The target is an SCP2 domain-containing protein from an Eisenbacteria bacterium.

Target sequence: MGALLRAQAEIRSRFAAESRVRPVSRGAARRRSGRGLMPLGFGTHEWAQALETAINASSEYRNAAASWGVGFNGNLLLAFERGGALEQGLYLLLKLERGRCLAAEFVPGPSRPEAGFTLRAPYPIWREILNGKTLAASAILTGSMRVEGNMIALLKHAGAHRSLIHCVSSLDTRFPGA

Starting binder sequence: MDEELSESELIILLIVLLAKNNPDVDPDDLDELMEIVRDLAKEDPDVNPKIVARALKKLEKFKKKKEKEEEEEEEEED

All structures and binding outcomes described here are computed, not measured.

## Design 1: L13N, L14K, L18I

In the binder's first helix, L14 packs against target A137, I140, L141 and L155, L18 meets target M151, I152 and L155, and L13 has no steady contact. The variant is predicted to bind far more weakly than the starting sequence, which remains the parent. No reliable pose emerges. Burying a charged lysine among hydrophobic side chains is a likely cost, though the swaps are not tested separately.

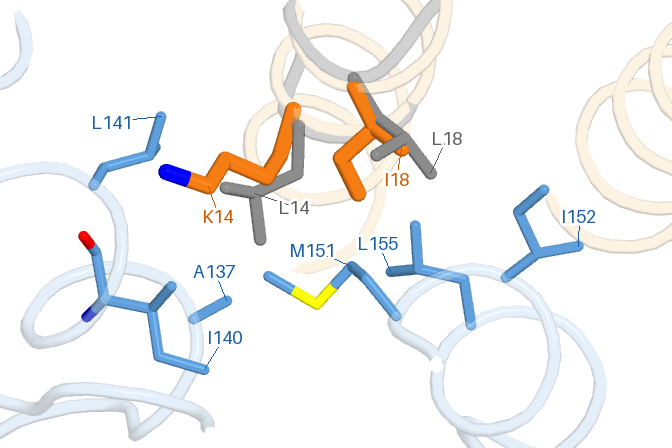
Binder swaps L14K and L18I near target A137, I140, L141, M151, I152 and L155, with old side chains gray, new ones orange and target residues blue. Here and below, any dashes link polar atoms that lie close in one sampled model; the text counts only contacts that most of the models share.

## Design 2: E4A, E32K

Binder E4, in a loop, rests on target R14, while E32, in the second helix, forms a salt bridge with target K156. Together, these swaps are a predicted setback for binding and are dropped. The binder's placement becomes uncertain. Removing two acids near positive target residues may contribute, but neither swap can be singled out.

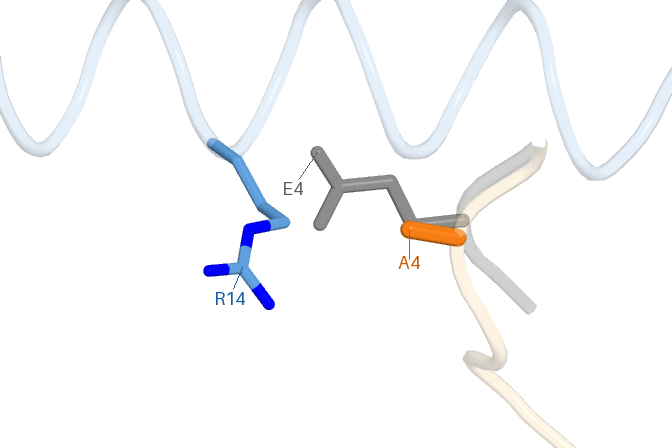
Binder swap E4A beside target R14.

## Design 3: E32N, L33F

These swaps replace binder E32, the partner of target K156, and its neighbor L33, which grazes target I152. When modeled, they appear to impair binding severely, so the parent sequence stays. With no dependable pose, it is unclear whether the lost charge or the bulky ring matters more.

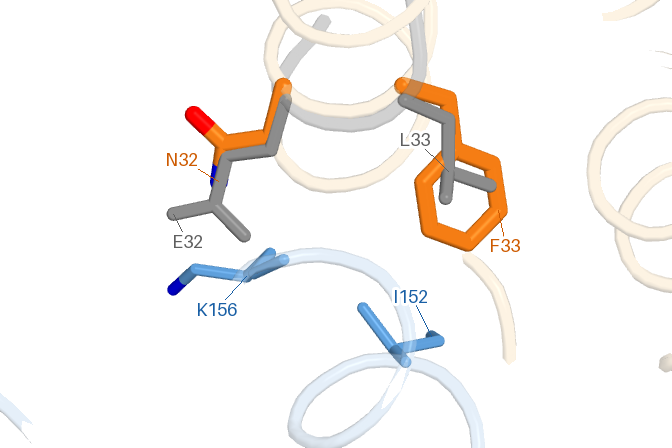
Binder swaps E32N and L33F near target I152 and K156.

## Design 4: L13M, L18A, E32R

Binder L13 has no regular partner, L18 covers target M151, I152 and L155, and E32 pairs with target K156. The variant's predicted binding is about the same as the parent's, and it is not kept.

In a shifted pose, binder M13 reaches target L141, A18 retains only M151, and R32 lies against K156 without a salt bridge. Binder E7 also loses its bridge to target R162, while binder N22 and L33 gain contact with target I152. The new packing may offset the losses. Evidently, a positive charge at position 32 can be accommodated.

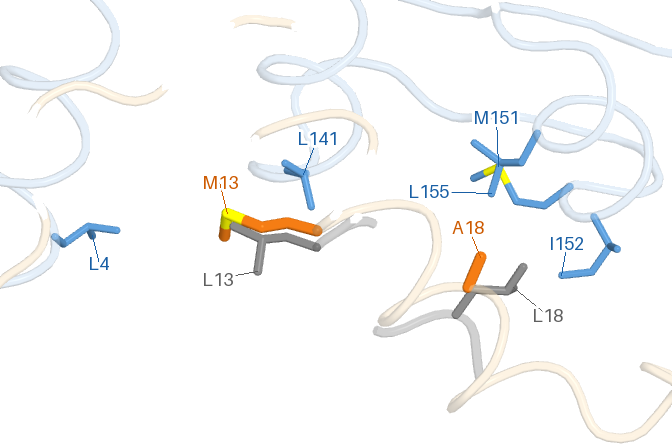
Binder swaps L18A and L13M near target L141, M151, I152 and L155.

## Design 5: D2L

D2 sits in the binder's N-terminal loop without a lasting target contact. Introducing leucine is a predicted improvement for binding, and this design becomes the parent sequence. Binder L2 packs on target L141, and a shift in pose brings binder L33 against target I152. Leucine probably helps by covering hydrophobic surface that a charged aspartate suits poorly.

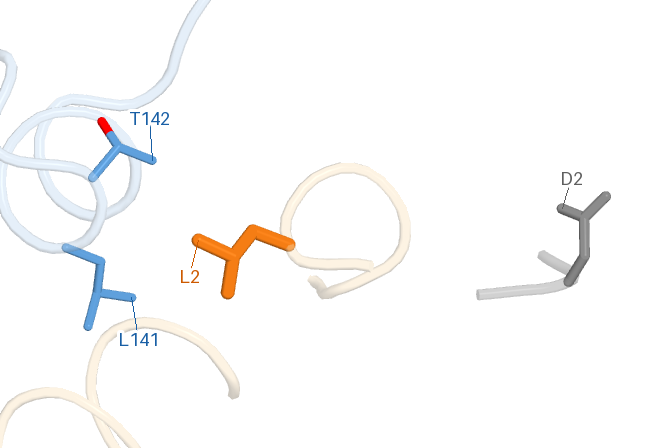
Binder swap D2L beside target L141 and T142.

## Design 6: E7D, L18R

In the parent's first helix, E7 lies against target L135 and forms a salt bridge with target R162, while L18 now packs only on target M151. The modeled swaps appear to weaken binding greatly and are discarded. No trustworthy pose is found. The shorter acid may reach less well, or arginine may be ill suited to the nonpolar surface around M151.

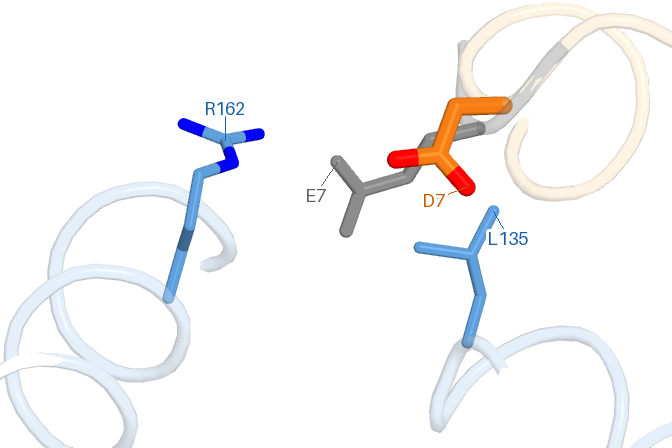
Binder swap E7D near target L135 and R162.

## Design 7: E7D, L18K

Binder E7, the partner of target L135 and R162, again becomes aspartate, while L18, on target M151, becomes lysine. This variant is predicted to be a far weaker binder than the parent, which stays.

Binder D7 keeps both partners, salt bridge included, and K18 touches target M151 and L155. However, the pose shifts, separating binder L10 from target A137 and binder L13 from target L141. A charge on hydrophobic surface is a plausible cause, although E7D may share responsibility.

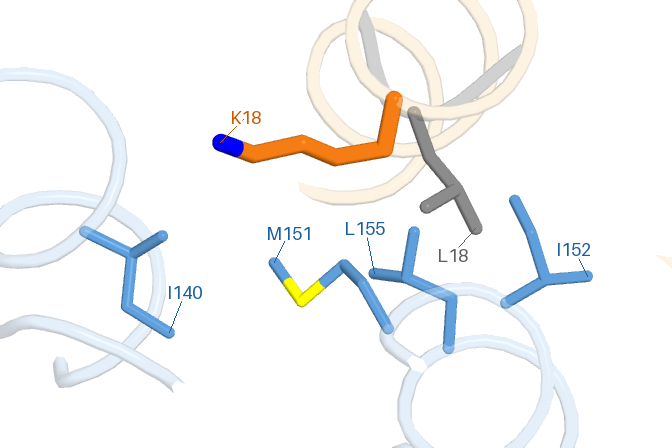
Binder swap L18K near target I140, M151, I152 and L155.

## Design 8: E7Y, I11L

Binder E7 contacts target L135 and R162. One helical turn along, I11 only brushes target A137, L155 and A158. The pair is a large predicted setback and is not retained. The model cannot place the binder with confidence. Tyrosine is bulky and cannot form a salt bridge with R162, but this design alone does not separate the two swaps.

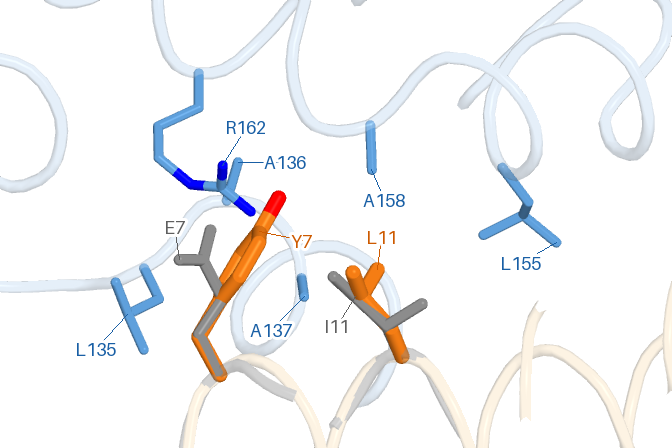
Binder swaps E7Y and I11L near target L135, A137, L155, A158 and R162.

## Design 9: I11L

Here the only change is at binder I11, with its light touch on target A137, L155 and A158. In the model, leucine appears to leave binding essentially unaffected, and the parent is unchanged.

Binder L11 packs on target A137 and A158. As the pose adjusts, binder L14 gains target M151 and binder L10 loses target A137, an apparently even trade. This points to E7Y as the main liability in design 8.

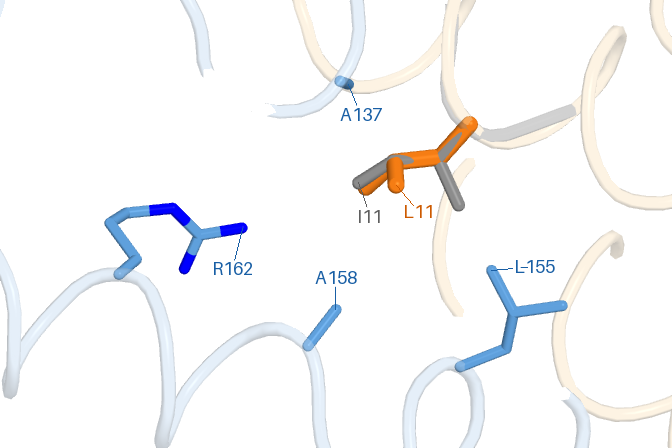
Binder swap I11L near target A137, L155, A158 and R162.

## Design 10: L14I

Binder L14 sits amid target A137, I140, L141 and L155. The L14I variant is predicted to be a stronger binder and becomes the parent sequence. I14 keeps the first three partners but no longer packs on L155, so the contacts do not explain the gain. Isoleucine branches closer to the backbone, and that shape may fit this hydrophobic site better.

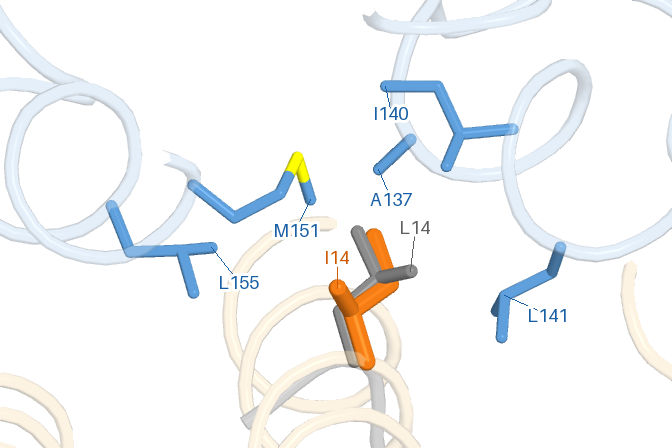
Binder swap L14I among target A137, I140, L141, M151 and L155.

## Design 11: I11L, D29Q

Binder I11 skims target A137, L155 and A158, and D29, in the second helix, rests on target I152. The combination is a predicted improvement, and both swaps are carried forward.

Binder L11 packs on target A137 and A158, and Q29 stays on I152. In the shifted pose, binder K20 forms a salt bridge with target E10 and binder N21 meets target A7, while binder L2 leaves target L141. Uncharged glutamine may suit I152 better than aspartate does. Although I11L was neutral earlier, the parent has since changed, so D29Q cannot take sole credit.

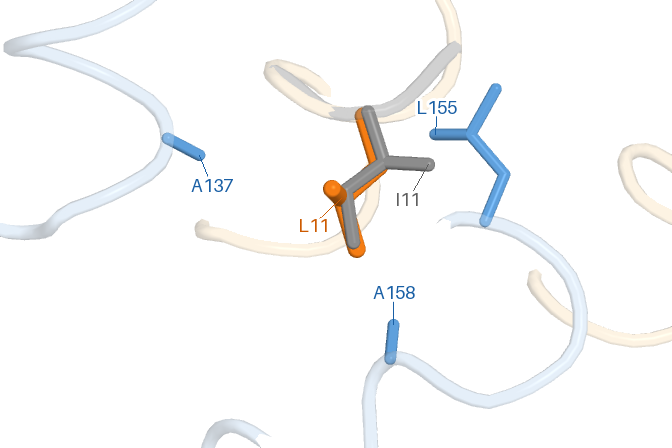
Binder swap I11L beside target A137, L155 and A158.

## Design 12: E4G, I15A, E35D

Binder I15, in the first helix, packs on target L155, while E4 and E35 have no steady contacts in this parent. The modeled swaps appear to enhance binding, and all three enter the parent sequence.

Binder A15 only grazes L155, and G4 and D35 have no regular partners. The pose shifts so that binder L2, L10 and L11 gain target L141, L135 and L155, respectively. Binder K20 loses its bridge to target E10, but also escapes the like charge of target R14. The smaller alanine may let the helix settle more closely, though no swap is isolated.

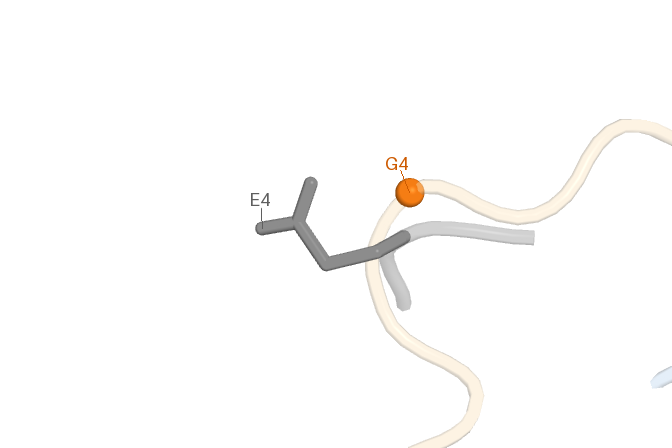
Binder swap E4G, with no target residue near enough to be drawn.

## Design 13: F62Y, E74G

F62 and E74 belong to the binder's third helix, and neither keeps contact with the target. The variant shows no clear difference in predicted binding, so the parent stays. The new residues also lack steady contacts, which probably explains their small effect.

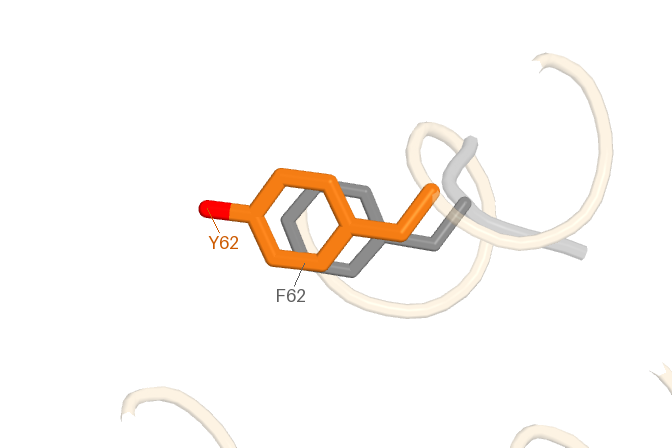
Binder swap F62Y, with no target residue within drawing range.

## Design 14: L33M

Binder L33 packs on target I152 from the second helix. Methionine here is a predicted setback and is left out. M33 touches the same residue, so the contacts give no explanation. Its flexible, unbranched chain may simply fit less snugly than leucine.

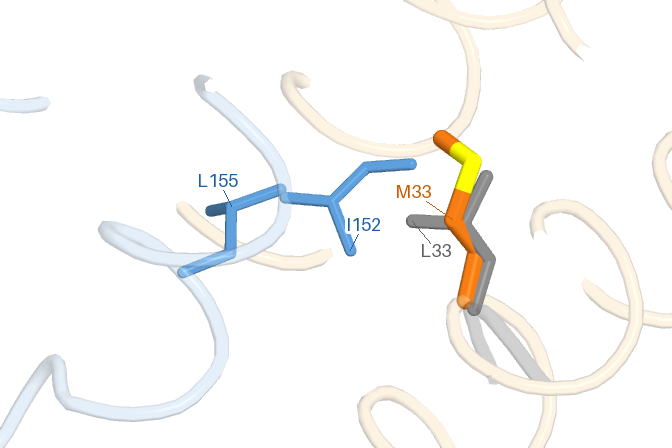
Binder swap L33M near target I152 and L155.

## Design 15: L11T, I14V, D28E

Binder L11 packs on target A137, L155 and A158, I14 now contacts target A137, I140, L141 and L155, and D28 has no steady partner. The modeled swaps appear to impair binding and are rejected.

Binder T11 only brushes its three partners, V14 keeps all of its own, and E28 gains none. Binder L17 reaches target L141, but binder L10 loses target A137. Two smaller side chains, one of them polar, probably fill the hydrophobic site less completely.

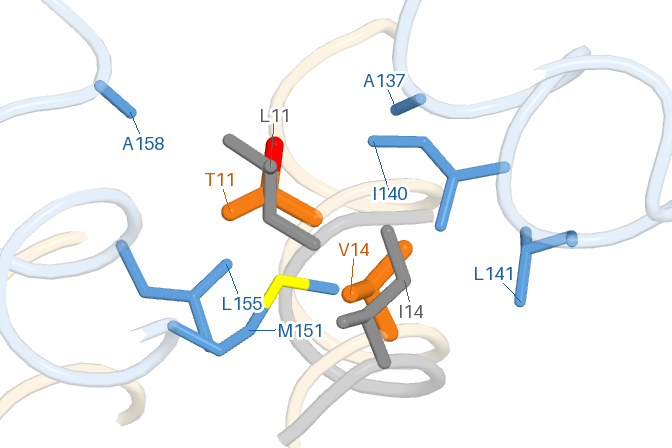
Binder swaps I14V and L11T near target A137, I140, L141, M151, L155 and A158.

## Design 16: N21H, E32D, I36R

Binder N21 lacks a steady contact in this parent, E32 touches target I152 and bridges to K156, and I36 packs on target L155 and K156. The variant is predicted to bind far more weakly, and the parent stands.

The binder adopts a different pose. Its H21 grazes target A158, G159 and R162, D32 brushes target S138, and R36 lies on target S138, L141 and T142. Arginine at 36 may be unwelcome beside target L155 and the positive K156, though the other swaps could contribute.

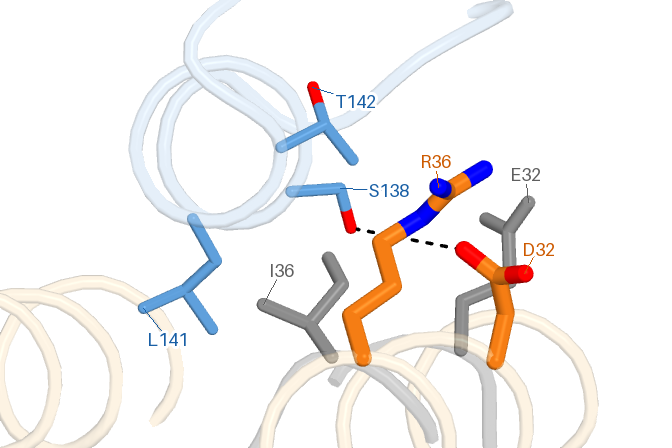
Binder swaps I36R and E32D near target S138, L141 and T142.

## Design 17: E7M

Binder E7 packs on target L135 and forms a salt bridge with target R162. Methionine is a large predicted setback and is not adopted.

Binder M7 keeps L135 but cannot make the bridge, and the pose shifts, taking binder L11 off target A137. The charge pair probably helps position the first helix. It is not the whole story, since design 4 loses it at little predicted cost and design 7 fares poorly despite keeping it.

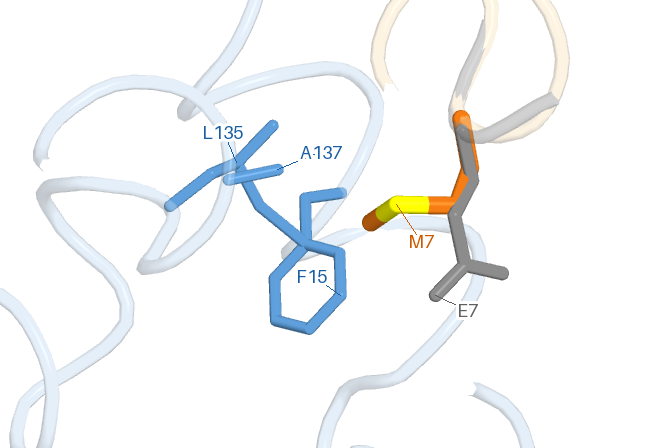
Binder swap E7M near target F15, L135 and A137.

## What the target wants

The best overall is design 12, carrying D2L, E4G, I11L, L14I, I15A, D29Q and E35D. It has a confidently modeled interface and is predicted to bind far better than the starting sequence.

Final binder sequence: MLEGLSESELLILIAVLLAKNNPDVDPDQLDELMDIVRDLAKEDPDVNPKIVARALKKLEKFKKKKEKEEEEEEEEED

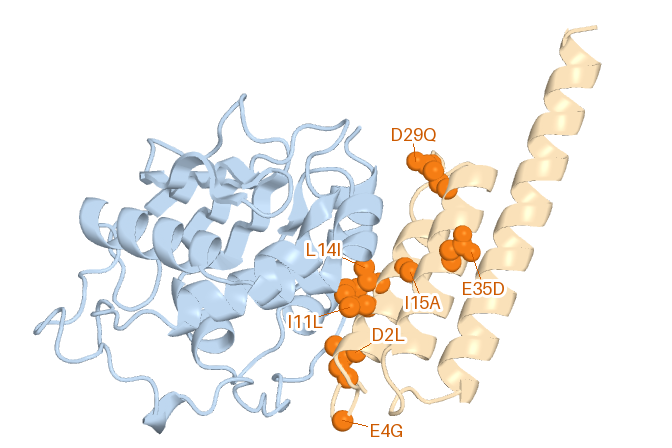
The final complex, with the target pale blue, the binder pale orange and side chains that differ from the start as orange spheres.

The predictions favor aliphatic side chains over the target surface formed by L135, A137, I140, L141, M151, I152, L155 and A158. Binder L10, L11, I14 and L18 supply the core, with L2 and L13 also covering target L141. Single swaps support leucine over aspartate at binder position 2, isoleucine over leucine at 14, and leucine over methionine at 33. In the binder's second helix, Q29 and L33 cover target I152, and I36 meets target L155 and K156. Alanine suffices at binder position 15.

At the edges, the predictions favor keeping binder E7 opposite target R162, since every design that replaces it fares far worse. Binder E32 pairs with target K156 but seems less essential. The evidence from combined swaps argues against positive charges at binder positions 14, 18 and 36, and against shrinking 11 and 14 together.